Mutating a nanobody against a core-binding domain protein

Our target is a core-binding (CB) domain-containing protein from Lachnospiraceae.

Target sequence: MNNTQIPIDELYDQLTLILQEEKYAKSTIQLYQEHVKRIKKFMLANNITDYSSSVADQYYKKEVESRDYNYTTKRFFRTVIRRCCGILKL

Starting nanobody, numbered sequentially along the chain: QVQLVESGGGLVQAEGSLRLSCLVSGDISSISILGWYRQAPGKQREFVARIFSSGTTQYADSVRGRFTISKDNSKKTLYLQMGSLQPEDTAVYYCRLTSLSDYWGQGTQVTVSS

Predicted complex (target, then binder):
Amino acid sequence: MNNTQIPIDELYDQLTLILQEEKYAKSTIQLYQEHVKRIKKFMLANNITDYSSSVADQYYKKEVESRDYNYTTKRFFRTVIRRCCGILKL
Amino acid sequence: QVQLVESGGGLVQAEGSLRLSCLVSGDISSISILGWYRQAPGKQREFVARIFSSGTTQYADSVRGRFTISKDNSKKTLYLQMGSLQPEDTAVYYCRLTSLSDYWGQGTQVTVSS
């Protein structure tokens, strides 16, 4: 089932479950969870209630792309965002 | 530390009903996934139902429409209401709590006679 949007706490839960099922290390799961919390903070500050591909683009442009992060760090943020958007298409 | 204790299993006739409970003790994150799994003799453990922290529920196709998952946060208890039970529902049922860490209960036996 393809969803256009999802509550951020449900996204957090589903991502956690997927990473547990894929046997990711606890420390890696925690890094993903912290990034979803950053997205949640951005959404709250902008009065956005549901996560969507559009929200992901806004977040990335405002909080990641515009900042002085190195390539490896930006790549990780994109990876997390792609995993989150993949949950929308489930 | 989290502990999960299942109860409510037993012997029931086909087409009967049974309600399982899972008492969750310890420090529980507000963002946790609670679920039920089952394992029949000689088979791999399989998903039955889960409830996300959002309240959204998911069910295995084999139980959709017959089983209902719910929780009572004030009692720290997860429930599985099982209706229209069939012999193929016979299994040990396990409660699971998923957060950063993954926790399982010891299981409760459900046996459905024809």

All the structures and binding effects we discuss are predicted by computation, and none has been measured.

Round 1. We begin with L100F in the nanobody's CDR3, and the predicted effect is negative. Leu100 lies against the target's Lys26, Ile29 and Gln30, with a backbone hydrogen bond to Gln20. With phenylalanine, no reliable complex emerges. Perhaps the rigid ring needs more room than this site offers.

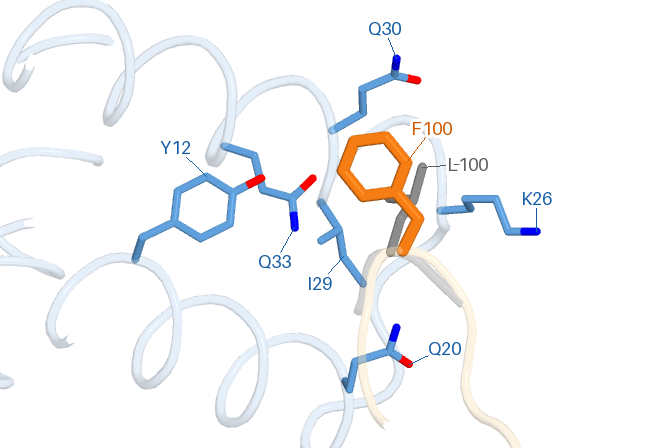
L100F on the earlier pose near the target's Gln20, Lys26, Ile29 and Gln30, with the old side chain gray, the new one orange and target residues blue. Throughout, dashed lines are the polar contacts of just the one model drawn; the description keeps to bonds found in a majority of the models.

Round 2. F52A, in CDR2, is predicted to be harmful. Phe52 rests on the target's Asp13 and Gln14, and with alanine the binding position becomes uncertain. A methyl group presumably cannot replace the ring's broad contact surface.

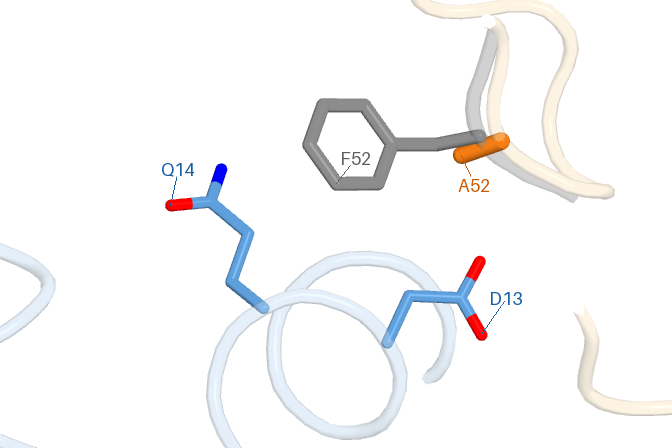
F52A on the earlier pose, beside target residues Asp13 and Gln14.

Round 3. For R96K, in CDR3, the predicted effect is negative. Arg96 forms a salt bridge with the target's Glu21. Lysine keeps the charge but yields no dependable pose, suggesting that arginine's reach or forked tip matters too.

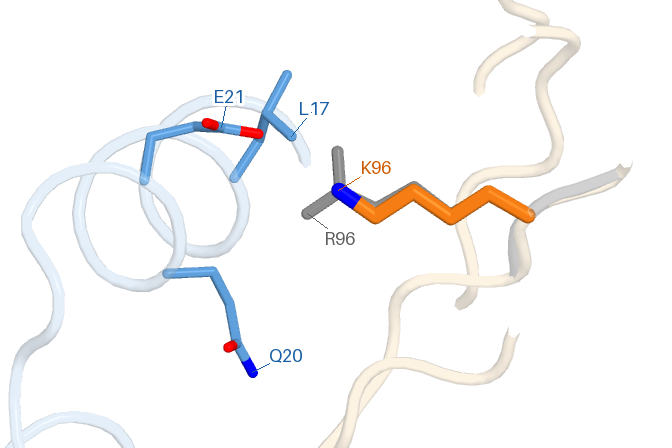
R96K on the earlier pose, with the target's Leu17, Gln20 and Glu21.

Round 4. Together, F52Y and S101L are predicted to be harmful. One adds a hydroxyl to the ring over the target's Asp13 and Gln14; the other removes the CDR3 serine that hydrogen-bonds to the target's Lys26. The pose becomes unreliable, and either mutation could be responsible.

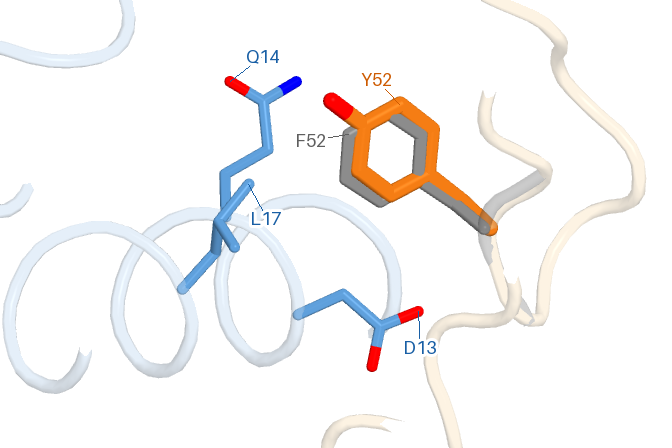
F52Y on the earlier pose, near the target's Asp13, Gln14 and Leu17.

Round 5. With L100A, the predicted effect is strongly positive. Alanine gives up contact with the target's Lys26 but keeps Ile29, Gln30 and the backbone bond to Gln20. The nanobody's Asp102 now meets Gln20 as well. A smaller side chain may let the loop settle more comfortably. This becomes the current lead.

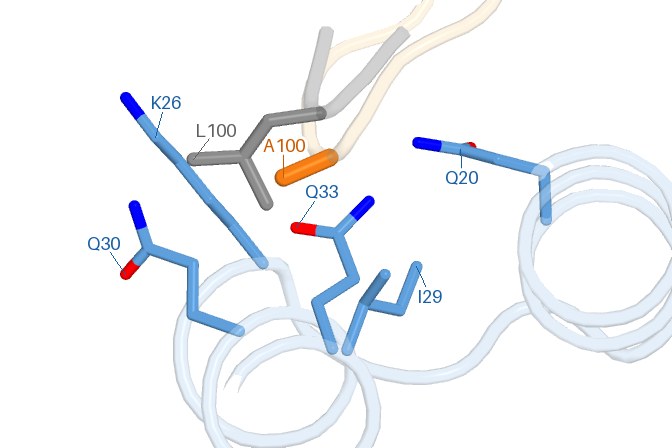
L100A among the target's Gln20, Lys26, Ile29 and Gln30.

Round 6. The CDR1 pair S32N and I33V is predicted to be helpful. Ser32 only grazes the target's Asp13, whereas Asn32 lies against Tyr12, Asp13 and Thr16 and hydrogen-bonds to Asp13 and Gln33. At nanobody position 33, valine keeps isoleucine's contact with Asp13 but loses Leu17. The longer amide seems suited to these polar neighbors, though we cannot divide the credit. Both mutations join the current lead.

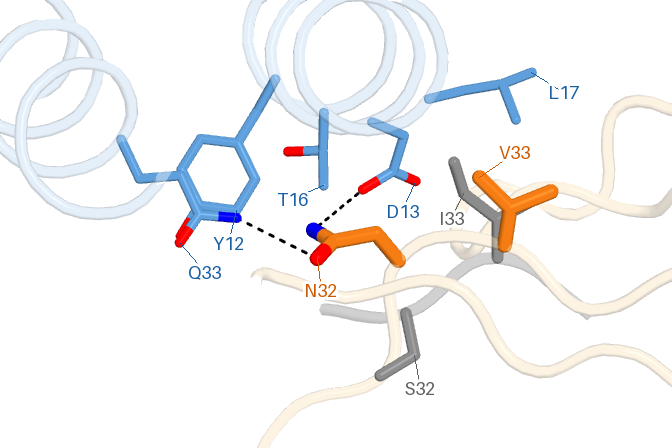
S32N and I33V with the target's Tyr12, Asp13, Thr16, Leu17 and Gln33.

Round 7. Combining R50S and S54T in CDR2 has a strongly negative predicted effect. Arg50 leans on the target's Leu17, while Ser54 skims Glu10 and Asp13. In the variant the nanobody shifts, leaving Ser50 just brushing the target's Gln30 and Thr54 its Glu34. Losing arginine's long side chain may contribute, but neither mutation is tested alone.

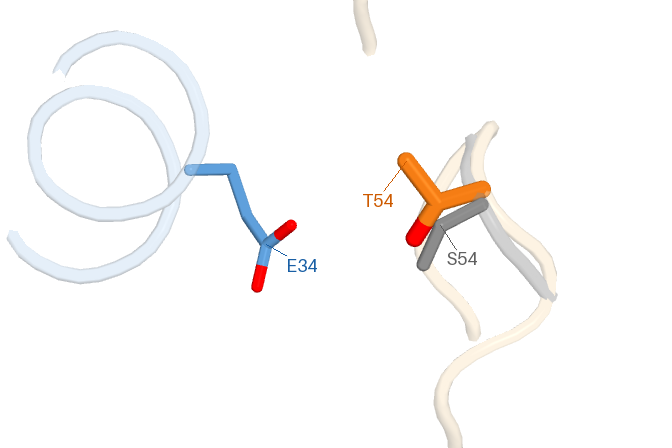
S54T near the target's Glu34, with the old binder superposed on the new pose.

Round 8. T98V, in CDR3, is predicted to be helpful. Both side chains sit against the target's Thr16, Leu17 and Gln20, so a change of partners cannot explain it. Valine keeps threonine's shape while swapping a hydroxyl for a methyl, which probably suits the nonpolar Leu17. We carry Val98 forward.

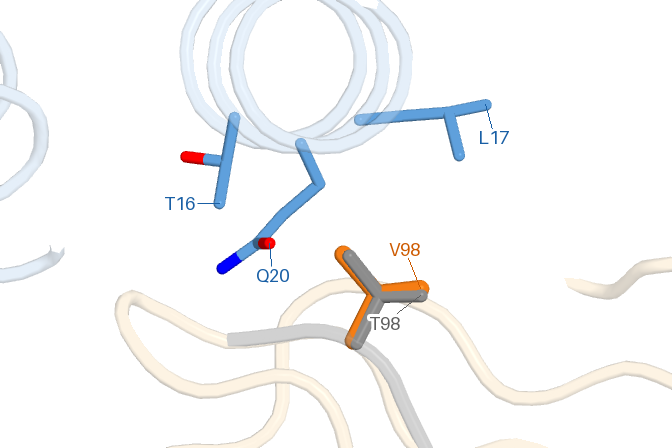
T98V against the target's Thr16, Leu17 and Gln20.

Round 9. For A100K, the predicted effect is strongly negative. Lysine retains alanine's backbone bond to the target's Gln20 and its contact with Gln30, and also reaches Lys26. That likely brings two positive charges together, while restoring bulk where leucine and phenylalanine also fare worse than alanine.

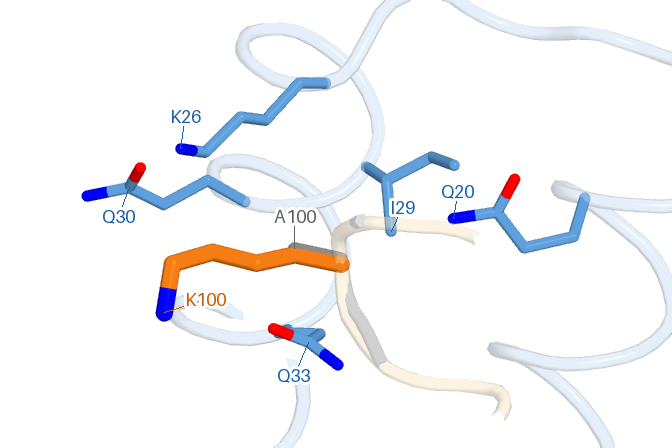
A100K near the target's Gln20, Lys26 and Gln30.

Round 10. F52N is predicted to be very harmful. In the current lead, Phe52 covers the target's Asp13, Gln14 and Leu17. The variant docks differently, with Asn52 hydrogen-bonding to the target's Asn47 and the backbone of Leu44 and Ala45. A small polar residue apparently cannot hold the original site, and the new bonds do not compensate.

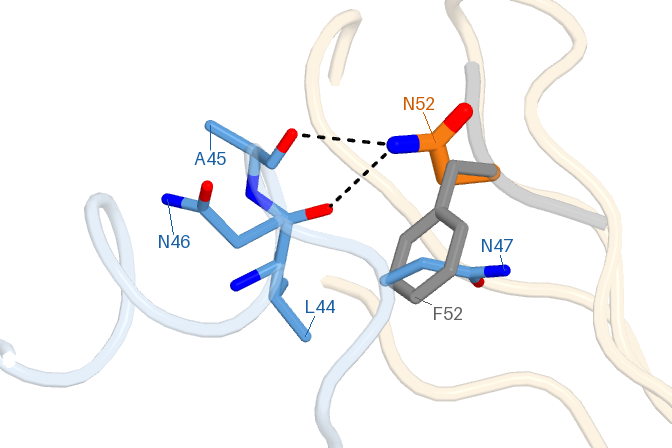
F52N by the target's Leu44, Ala45 and Asn47, with the old binder superposed on the new pose.

Round 11. V98L has a large negative predicted effect. Leucine meets the same target residues as valine: Thr16, Leu17 and Gln20. However, the nanobody's Asn32 loses its packing against Asp13 and its hydrogen bond to Gln33. The extra bulk may disturb how CDR1 is seated.

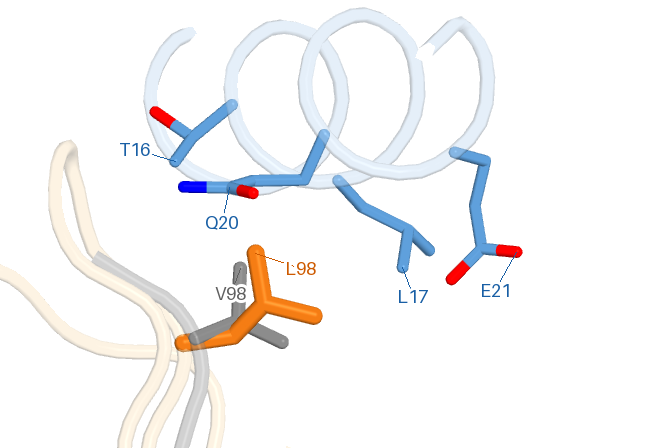
V98L beside the target's Thr16, Leu17, Gln20 and Glu21.

Round 12. R96F is predicted to do considerable harm. An uncharged ring cannot form arginine's salt bridge with the target's Glu21, and no trustworthy pose results. Taken with the lysine variant, this suggests that both charge and geometry count.

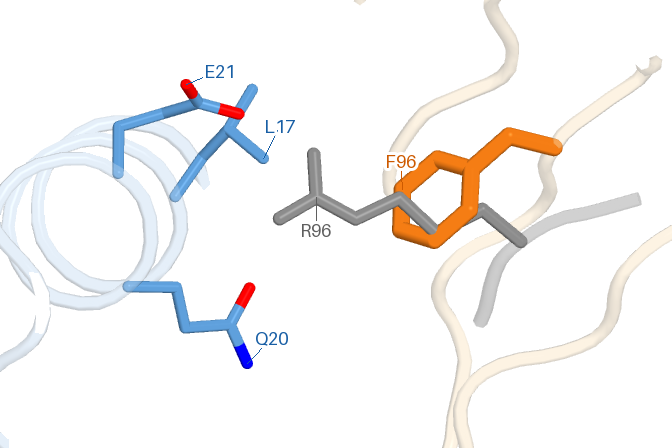
R96F with the target's Leu17, Gln20 and Glu21.

Round 13. With F52Q, the predicted effect is strongly negative. Glutamine replaces the ring lying across the target's Asp13, Gln14 and Leu17, and the nanobody finds no convincing placement. As with alanine and asparagine, the flat nonpolar surface is probably what is missing.

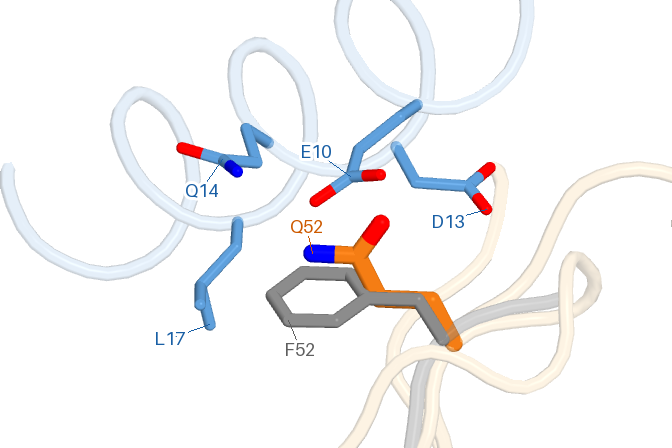
F52Q on the earlier pose, near the target's Asp13, Gln14 and Leu17.

Round 14. V98A is predicted to be harmful. Where valine fits closely against the target's Thr16, Leu17 and Gln20, alanine hardly reaches them. The nanobody's Asn32 also loses its contact with Thr16 and its bond to Gln33. So this site seems size-selective, with alanine too small and leucine too large.

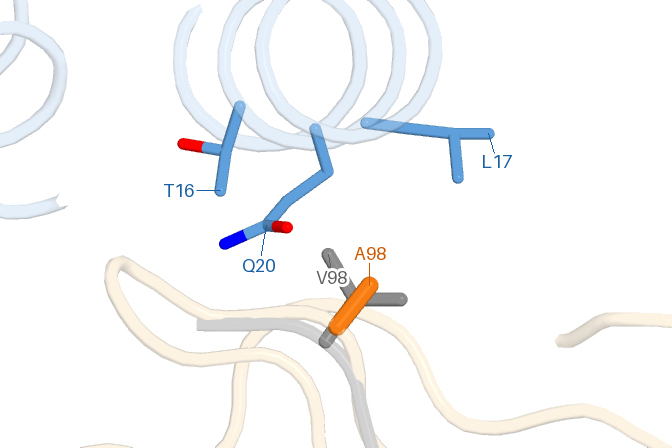
V98A facing the target's Thr16, Leu17 and Gln20.

Round 15. For S99Q, in CDR3, the predicted effect is negative. The backbone bond to the target's Gln20 survives, and the nanobody's Ile31 gains contact with Tyr12. But its Asn32 loses the hydrogen bond to Asp13 and its packing against Asp13 and Thr16. The longer side chain may be nudging CDR1 out of place.

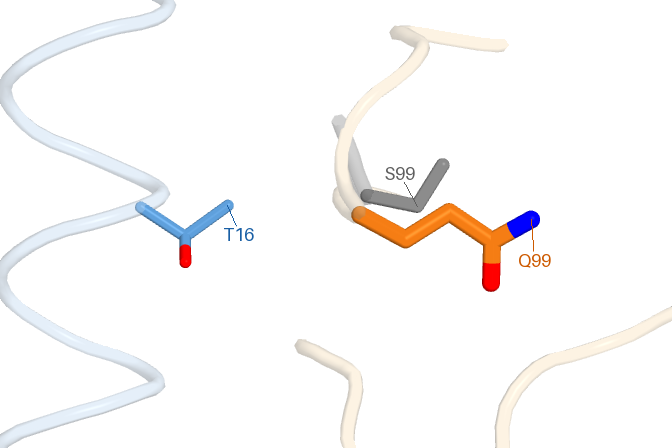
S99Q near the target's Thr16.

Round 16. R50S paired with S99I is predicted to be very harmful. Arg50 ordinarily touches the target's Leu17, and Ser99 bonds through its backbone to Gln20; the variant has no reliable pose in which to follow either contact. Lost reach at position 50, added bulk at 99, or both could explain this.

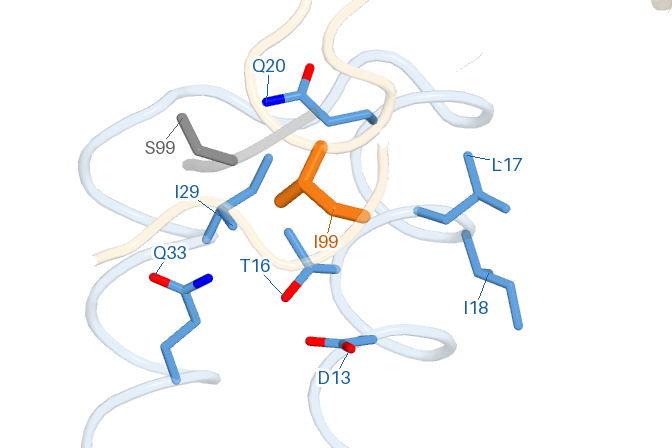
S99I on the earlier pose, near the target's Thr16, Leu17, Gln20 and Ile29.

Round 17. T56V, in CDR2, is predicted to be harmless, with no clear gain either. Thr56 touches and hydrogen-bonds to the target's Glu10, whereas valine has no hydroxyl and makes only glancing contact. That bond apparently contributes little, perhaps because water competes for it. The current lead keeps threonine.

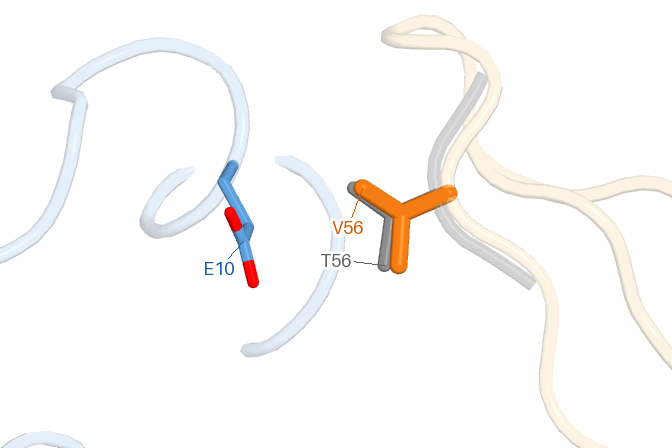
T56V beside the target's Glu10.

Round 18. With A100P, the predicted effect is strongly negative. Alanine's backbone bond to the target's Gln20 and its contact with Gln30 disappear, and proline merely brushes Gln33. The nanobody's Asn32 also loses its contact with Thr16 and its bond to Gln33. New links form, a salt bridge from nanobody Arg50 to target Glu21 and a hydrogen bond from nanobody Ser54 to target Glu10, but they do not compensate. Proline restricts the backbone and lacks an amide hydrogen, which probably upsets the loop's fit.

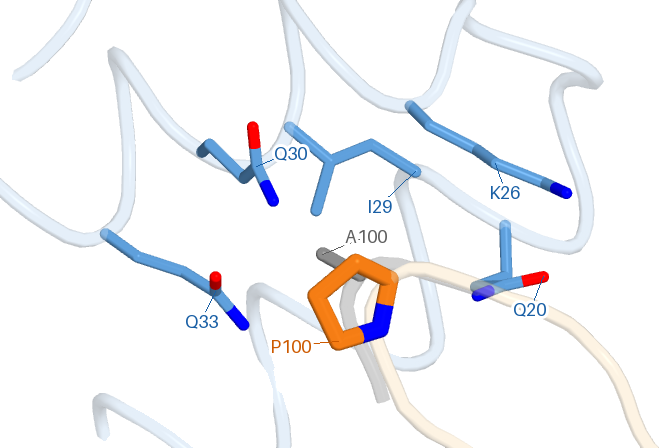
A100P among the target's Gln20, Lys26, Ile29, Gln30 and Gln33.

Our best design overall is the lead from round 8, carrying S32N, I33V, T98V and L100A. It is predicted to bind far better than the starting nanobody, with a confidently modelled interface.

Final sequence: QVQLVESGGGLVQAEGSLRLSCLVSGDISSINVLGWYRQAPGKQREFVARIFSSGTTQYADSVRGRFTISKDNSKKTLYLQMGSLQPEDTAVYYCRLVSASDYWGQGTQVTVSS

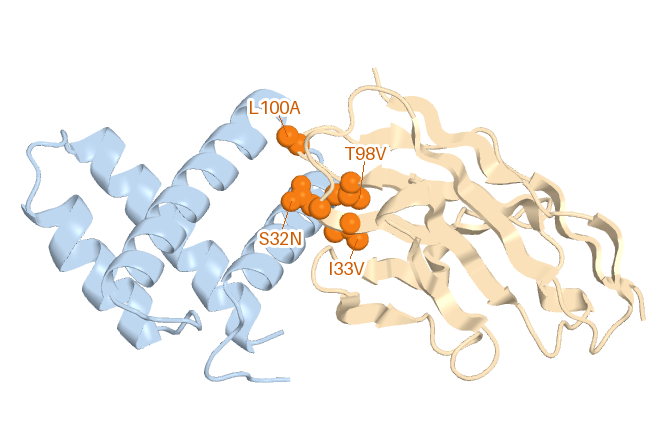
The final complex, with the target pale blue, the nanobody pale orange and the side chains that differ from the start as orange spheres.

So what does this target want from a binder? The predictions favor a close fit to its helical surface around Asp13, Leu17 and Gln20. On the nanobody, they favor phenylalanine at 52 to cover the target's Asp13, Gln14 and Leu17, arginine at 96 to pair with Glu21, and a compact, nonpolar valine at 98 against Thr16, Leu17 and Gln20. Small residues, serine at 99 and alanine at 100, suit the stretch whose backbone bonds to the target's Gln20.

In CDR1, they favor Asn32 together with Val33, the asparagine bridging the target's Asp13 and Gln33. The nanobody's Arg50 and Ser101 are reasonable to keep, although neither is changed alone. Its Ser53 bonds to the target's Asp13 but is untested, and position 56 tolerates valine.

The predictions argue against losing the ring at nanobody position 52, replacing Arg96 even with lysine, resizing Val98, enlarging Ser99, or putting bulk, positive charge or proline at 100.